Interviewer: The target is a halobacterial output domain-containing protein from Natronoarchaeum: MTGTTHGGHDRQQRIKREWDETTPPSTALVRAVANARGVEPTDLRPLYEVVDAEALDSLVRERDVTMTVEYHDFLATIHGDGRIELVDCEDES

The starting nanobody is: QVQLAETGGGLVQPGGARTLSCAASESISSFSALGWYRQAPGKPRELVAEITSGGRLTYGDSLKGRFTISRDNAANTVNLQMNNLAPEDTALYYCNARLSYTRVNIEYWGQGTQVTVSS

Designer: All structures and outcomes here are computed predictions, untested by experiment.

Interviewer: Numbering sequentially along each chain, the first nanobody edit is histidine in place of Glu107, a CDR3 residue whose backbone hydrogen-bonds to the target's Thr66. Is that a gain or a loss for binding?

Designer: A predicted gain, and this design becomes the reference. Histidine keeps the bond and rests against Thr66, which probably helps. The binder's Asn105 gains a hydrogen bond to target Thr68, though its Val104 loses contact with target Met67.

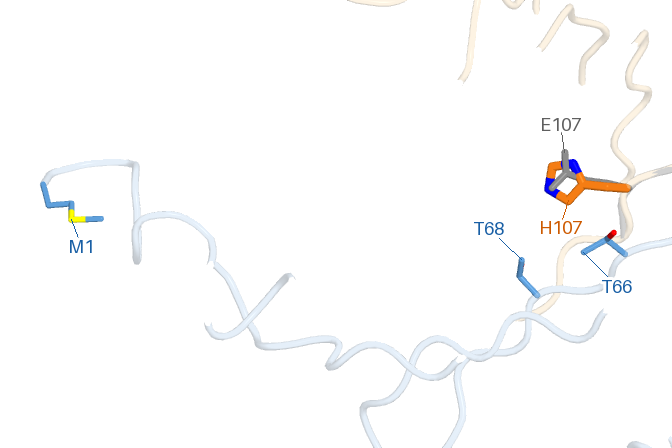
Histidine in place of Glu107 near Thr66 and Thr68, with the old side chain gray, the new orange and target residues blue. In every panel, a dashed line is a polar contact in that particular model; only those that persist from model to model count as bonds in the text.

Interviewer: Next come isoleucine in place of Val104, which touches target Val51 and Val69, and glutamate in place of Tyr108, which touches target Val65. Do they reduce affinity?

Designer: Yes, predicted affinity falls sharply, and no reliable pose emerges. A charge beside nonpolar Val65 may be costly, but the edits aren't separated.

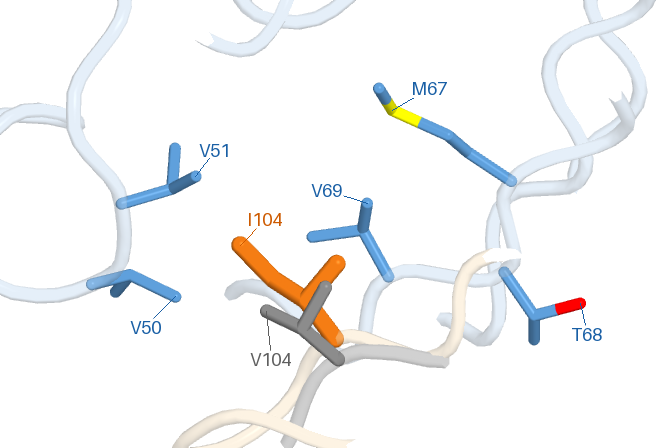
Isoleucine in place of Val104, near target Val51 and Val69.

Interviewer: Should I expect phenylalanine in place of Val104, against those same two valines, to leave binding intact?

Designer: Yes, predicted binding is about the same, so the reference stays. The ring adds target Met67, while the binder's Arg103 shifts its packing from target Glu70 to Val50, with no evident net benefit.

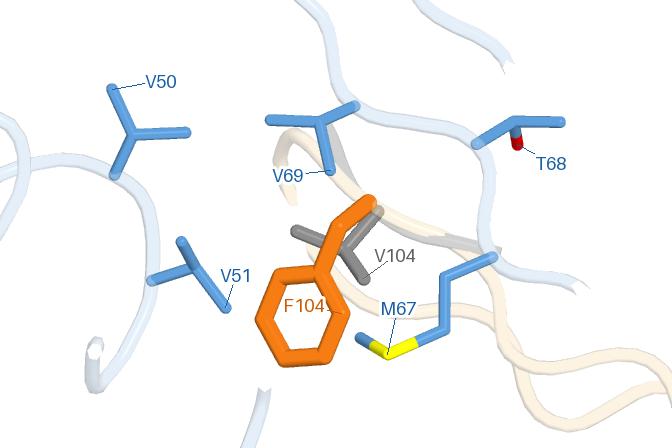
Phenylalanine in place of Val104, near target Val51, Met67 and Val69.

Interviewer: Take arginine in place of Thr102, leucines in place of Asn105 and Ile106, and histidine in place of Tyr108. On the target, the originals respectively graze Val50, bond to Thr68, and touch Met67 and Val65. Does binding survive intact?

Designer: No, it weakens greatly in the prediction. The nanobody's placement is uncertain, so contacts can't identify a cause.

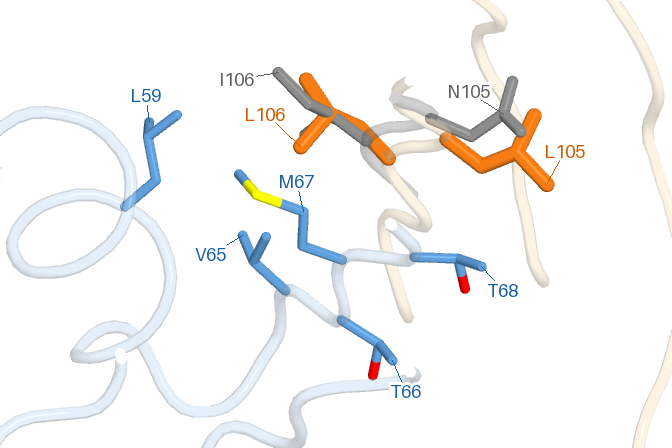
Leucines in place of Asn105 and Ile106, near target Met67 and Thr68.

Interviewer: Is binding lower or higher with just serine in place of Ile106, which lies against target Met67?

Designer: Predicted binding is far lower, with no dependable pose. Small, polar serine probably cannot supply the hydrophobic packing needed here.

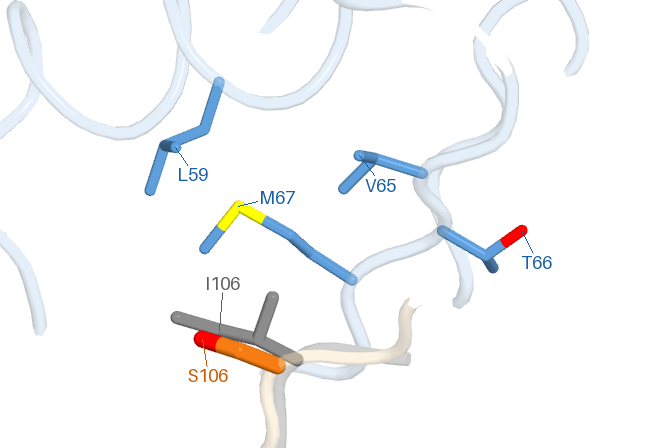
Serine in place of Ile106, overlaid on the earlier pose near target Leu59 and Met67.

Interviewer: The binder's Arg103 meets target Glu70 through packing, a backbone bond and a salt bridge. True or false: affinity rises with threonine in place of Arg103, plus leucine, arginine and asparagine in place of Val104, Ile106 and Tyr108, which cover the target's valines and Met67.

Designer: False; predicted affinity drops steeply, leaving no trustworthy pose. Polar side chains facing that hydrophobic patch may contribute.

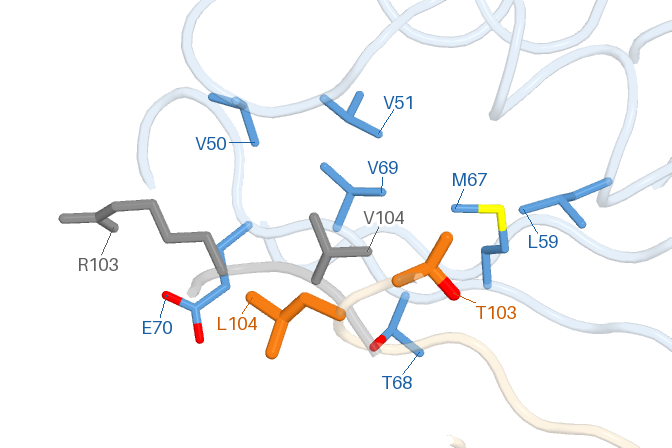
Threonine and leucine in place of Arg103 and Val104, overlaid on the earlier pose near target Val51 and Glu70.

Interviewer: Consider isoleucine in place of Val104, beside target Val51 and Val69, with threonine in place of His107, beside target Thr66. A gain or a loss, in your view?

Designer: A predicted loss. Isoleucine trades Val69 for Met67, threonine keeps only the backbone bond, and the binder's Asn105 loses its extra bond to target Thr68. Either edit could be responsible.

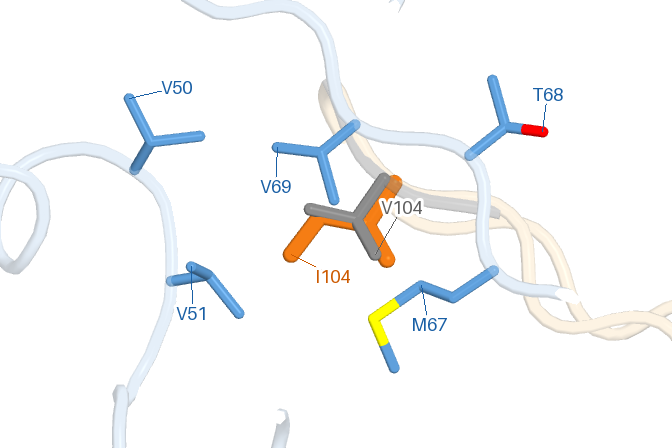
Isoleucine in place of Val104, near target Val51, Met67 and Val69.

Interviewer: Does glycine in place of His107, which leans on target Thr66, reduce affinity?

Designer: Yes, the computed reduction is large. The backbone bond persists, but the Thr66 packing and the extra bond to target Thr68 disappear. New contacts elsewhere, with target Val50 and Met67, don't compensate. Glycine's flexibility probably also makes strand pairing harder.

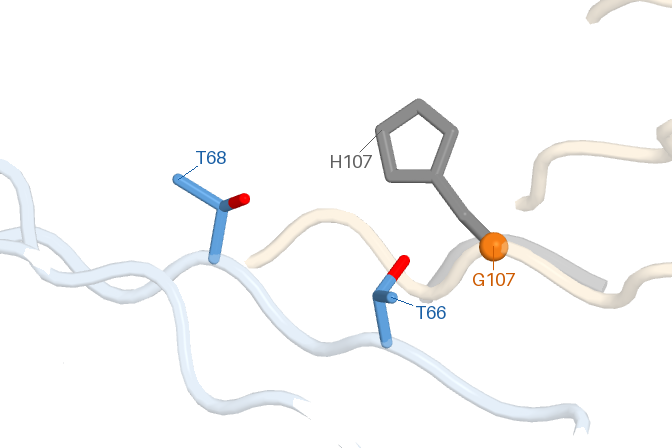
Glycine in place of His107, near target Thr66 and Thr68.

Interviewer: Now tyrosine in place of Arg103, the partner of target Glu70, with phenylalanine in place of Val104, beside target Val51 and Val69. Should I expect binding to change?

Designer: Expect a change for the better; this becomes the reference. Tyrosine gives up the salt bridge and packing with Glu70, keeps the backbone bond and settles against target Val50. Phenylalanine again adds Met67. Since it was neutral alone, tyrosine seems to make the difference, perhaps in cooperation with it.

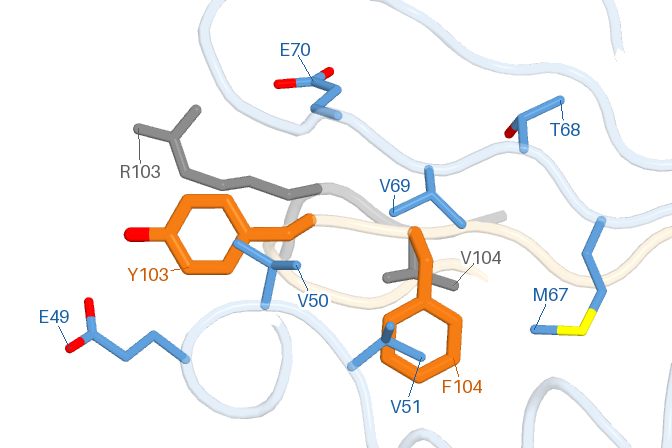
Tyrosine and phenylalanine in place of Arg103 and Val104, near target Val50, Met67 and Glu70.

Interviewer: Does binding survive leucines in place of Phe104 and Asn105, tryptophan in place of Ile106 and asparagine in place of His107? The originals contact target Val51 and Thr66 through Val69.

Designer: No, modelled binding weakens severely, without a credible pose. Tryptophan may be too bulky there, but four edits obscure the cause.

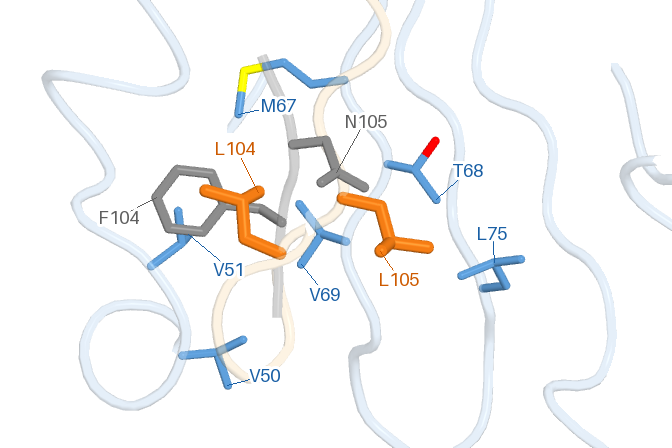
Leucines in place of Phe104 and Asn105, near target Val51, Thr68 and Val69.

Interviewer: Try valine in place of Tyr103, histidine in place of Asn105, tryptophan in place of His107 and lysine in place of Tyr108. The originals meet target Val50 and Glu70, Thr68, Thr66, and Val65, respectively. Is binding lower or higher?

Designer: Much lower, as modelled. Tryptophan spreads over target Thr66 through Thr68, and lysine forms a salt bridge with target Glu62. But the backbone bond to Glu70 goes, as does position 105's extra bond to Thr68. Fraying of the strand pairing may outweigh the additions.

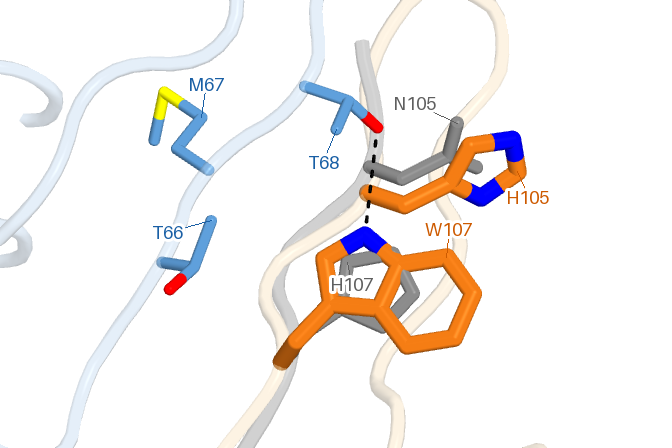
Histidine and tryptophan in place of Asn105 and His107, near target Thr66 and Thr68.

Interviewer: True or false: leucine alone in place of Ile106, against target Met67, boosts affinity.

Designer: False; predicted affinity goes far down. Leucine reaches target Leu59 and Val65 as well as Met67, so contacts don't explain it. Isoleucine branches at its beta carbon, which favors an extended strand, and that shape may matter.

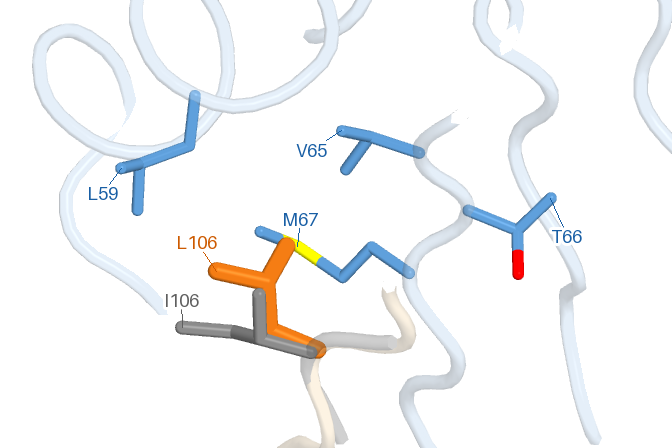
Leucine in place of Ile106, near target Leu59, Val65 and Met67.

Interviewer: What about phenylalanine in place of Tyr103, leucines in place of Phe104 and His107, and valine in place of Asn105? The originals line target Val50, Val51 and Thr66 through Glu70. Gain or loss?

Designer: A large predicted loss. The complex is too uncertain to show which edit is responsible.

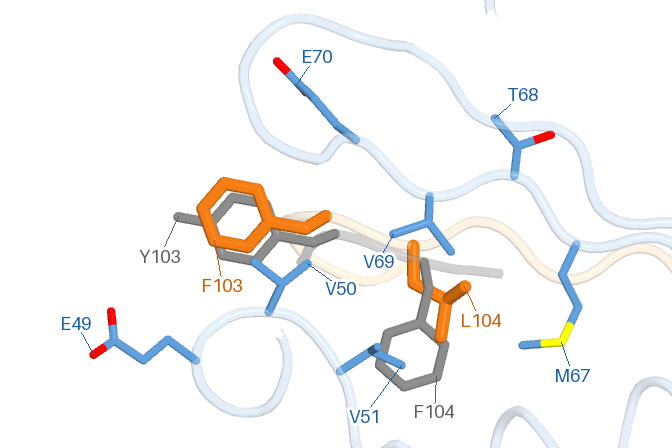
Phenylalanine and leucine in place of Tyr103 and Phe104, near target Val50 and Val51.

Interviewer: The binder's Phe104 touches target Val51, Met67 and Val69, and its Asn105 bonds to Thr68. Do valine in place of Phe104 and isoleucine in place of Asn105 reduce affinity?

Designer: Yes, they reduce computed affinity. Valine misses Met67, and isoleucine keeps only the backbone bond, since its side chain cannot hydrogen-bond. Either loss might matter.

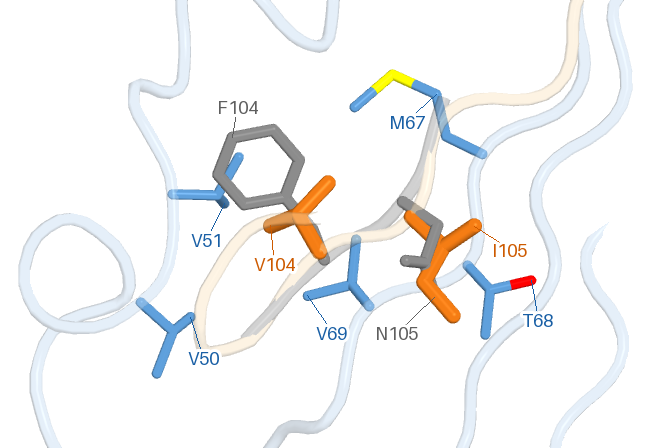
Valine and isoleucine in place of Phe104 and Asn105, near target Met67 and Thr68.

Interviewer: Should I expect leucine in place of Phe104, on that same hydrophobic patch, to change binding?

Designer: Expect a change for the worse. Leucine retains target Val51 and Met67 but loses Val69. Valine and phenylalanine both reach Val69, suggesting that this contact matters.

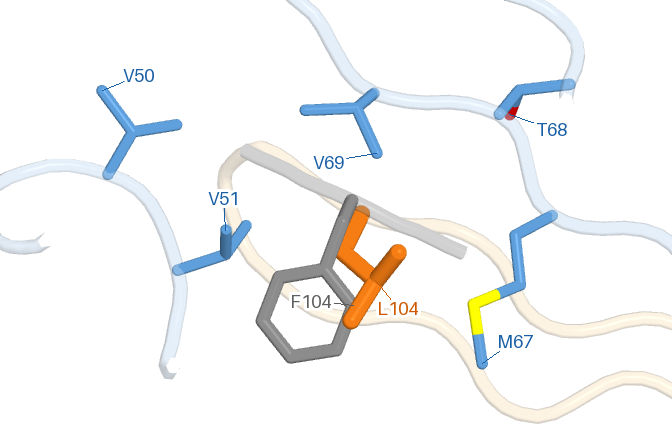
Leucine in place of Phe104, near target Val51, Met67 and Val69.

Interviewer: Take serines in place of Thr58 and Asn105, valine in place of Ile106 and tryptophan in place of His107. Thr58, in CDR2, has no steady target contact; the others meet target Thr68, Met67 and Thr66. Does binding survive intact?

Designer: Yes, and it is predicted to improve, making this the reference. Tryptophan covers target Thr66, Met67 and Thr68 and hydrogen-bonds to Thr68. Valine, also beta-branched, keeps Met67, while Ser105 keeps only the backbone bond and Ser58 still makes no steady contact. Tryptophan's broad ring plausibly helps, but it also appeared in a much poorer design, and no edit is isolated.

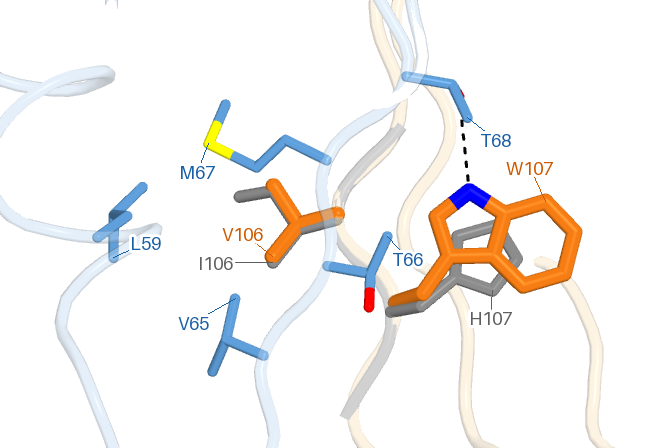
Valine and tryptophan in place of Ile106 and His107, near target Thr66, Met67 and Thr68.

Interviewer: Which design is best overall?

Designer: That last one, with a confidently modelled interface and far better predicted binding than the start. It carries Ser58, Tyr103, Phe104, Ser105, Val106 and Trp107: QVQLAETGGGLVQPGGARTLSCAASESISSFSALGWYRQAPGKPRELVAEITSGGRLSYGDSLKGRFTISRDNAANTVNLQMNNLAPEDTALYYCNARLSYTYFSVWYWGQGTQVTVSS

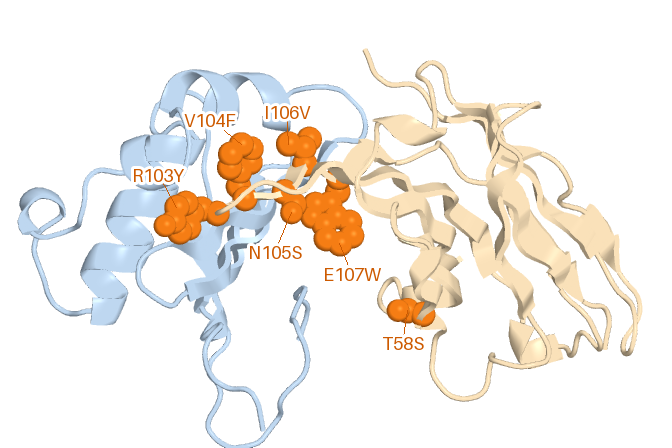
The final complex, with the target pale blue, the binder pale orange and side chains changed from the start as orange spheres.

Interviewer: What does this target want from a binder?

Designer: The predictions favor an extended strand, with binder positions 103, 105, 107 and 109 pairing backbone to backbone with target Glu70, Thr68, Thr66 and Asp64. The binder's framework adds hydrogen bonds from Trp109 to target Thr66 and from Gln111 to target Asp64.

Along that strand, they favor tyrosine at 103 against target Val50, a hydrophobic residue at 104 that reaches target Val69, and beta-branched isoleucine or valine at 106 against target Met67. The better designs also have a small polar residue at 105, histidine or tryptophan at 107, and Tyr108 against target Val65, although 105 and 108 are never edited alone.

They argue against leucine at 104, leucine or serine at 106, and glycine at 107, and against assuming that extra contacts make a better design.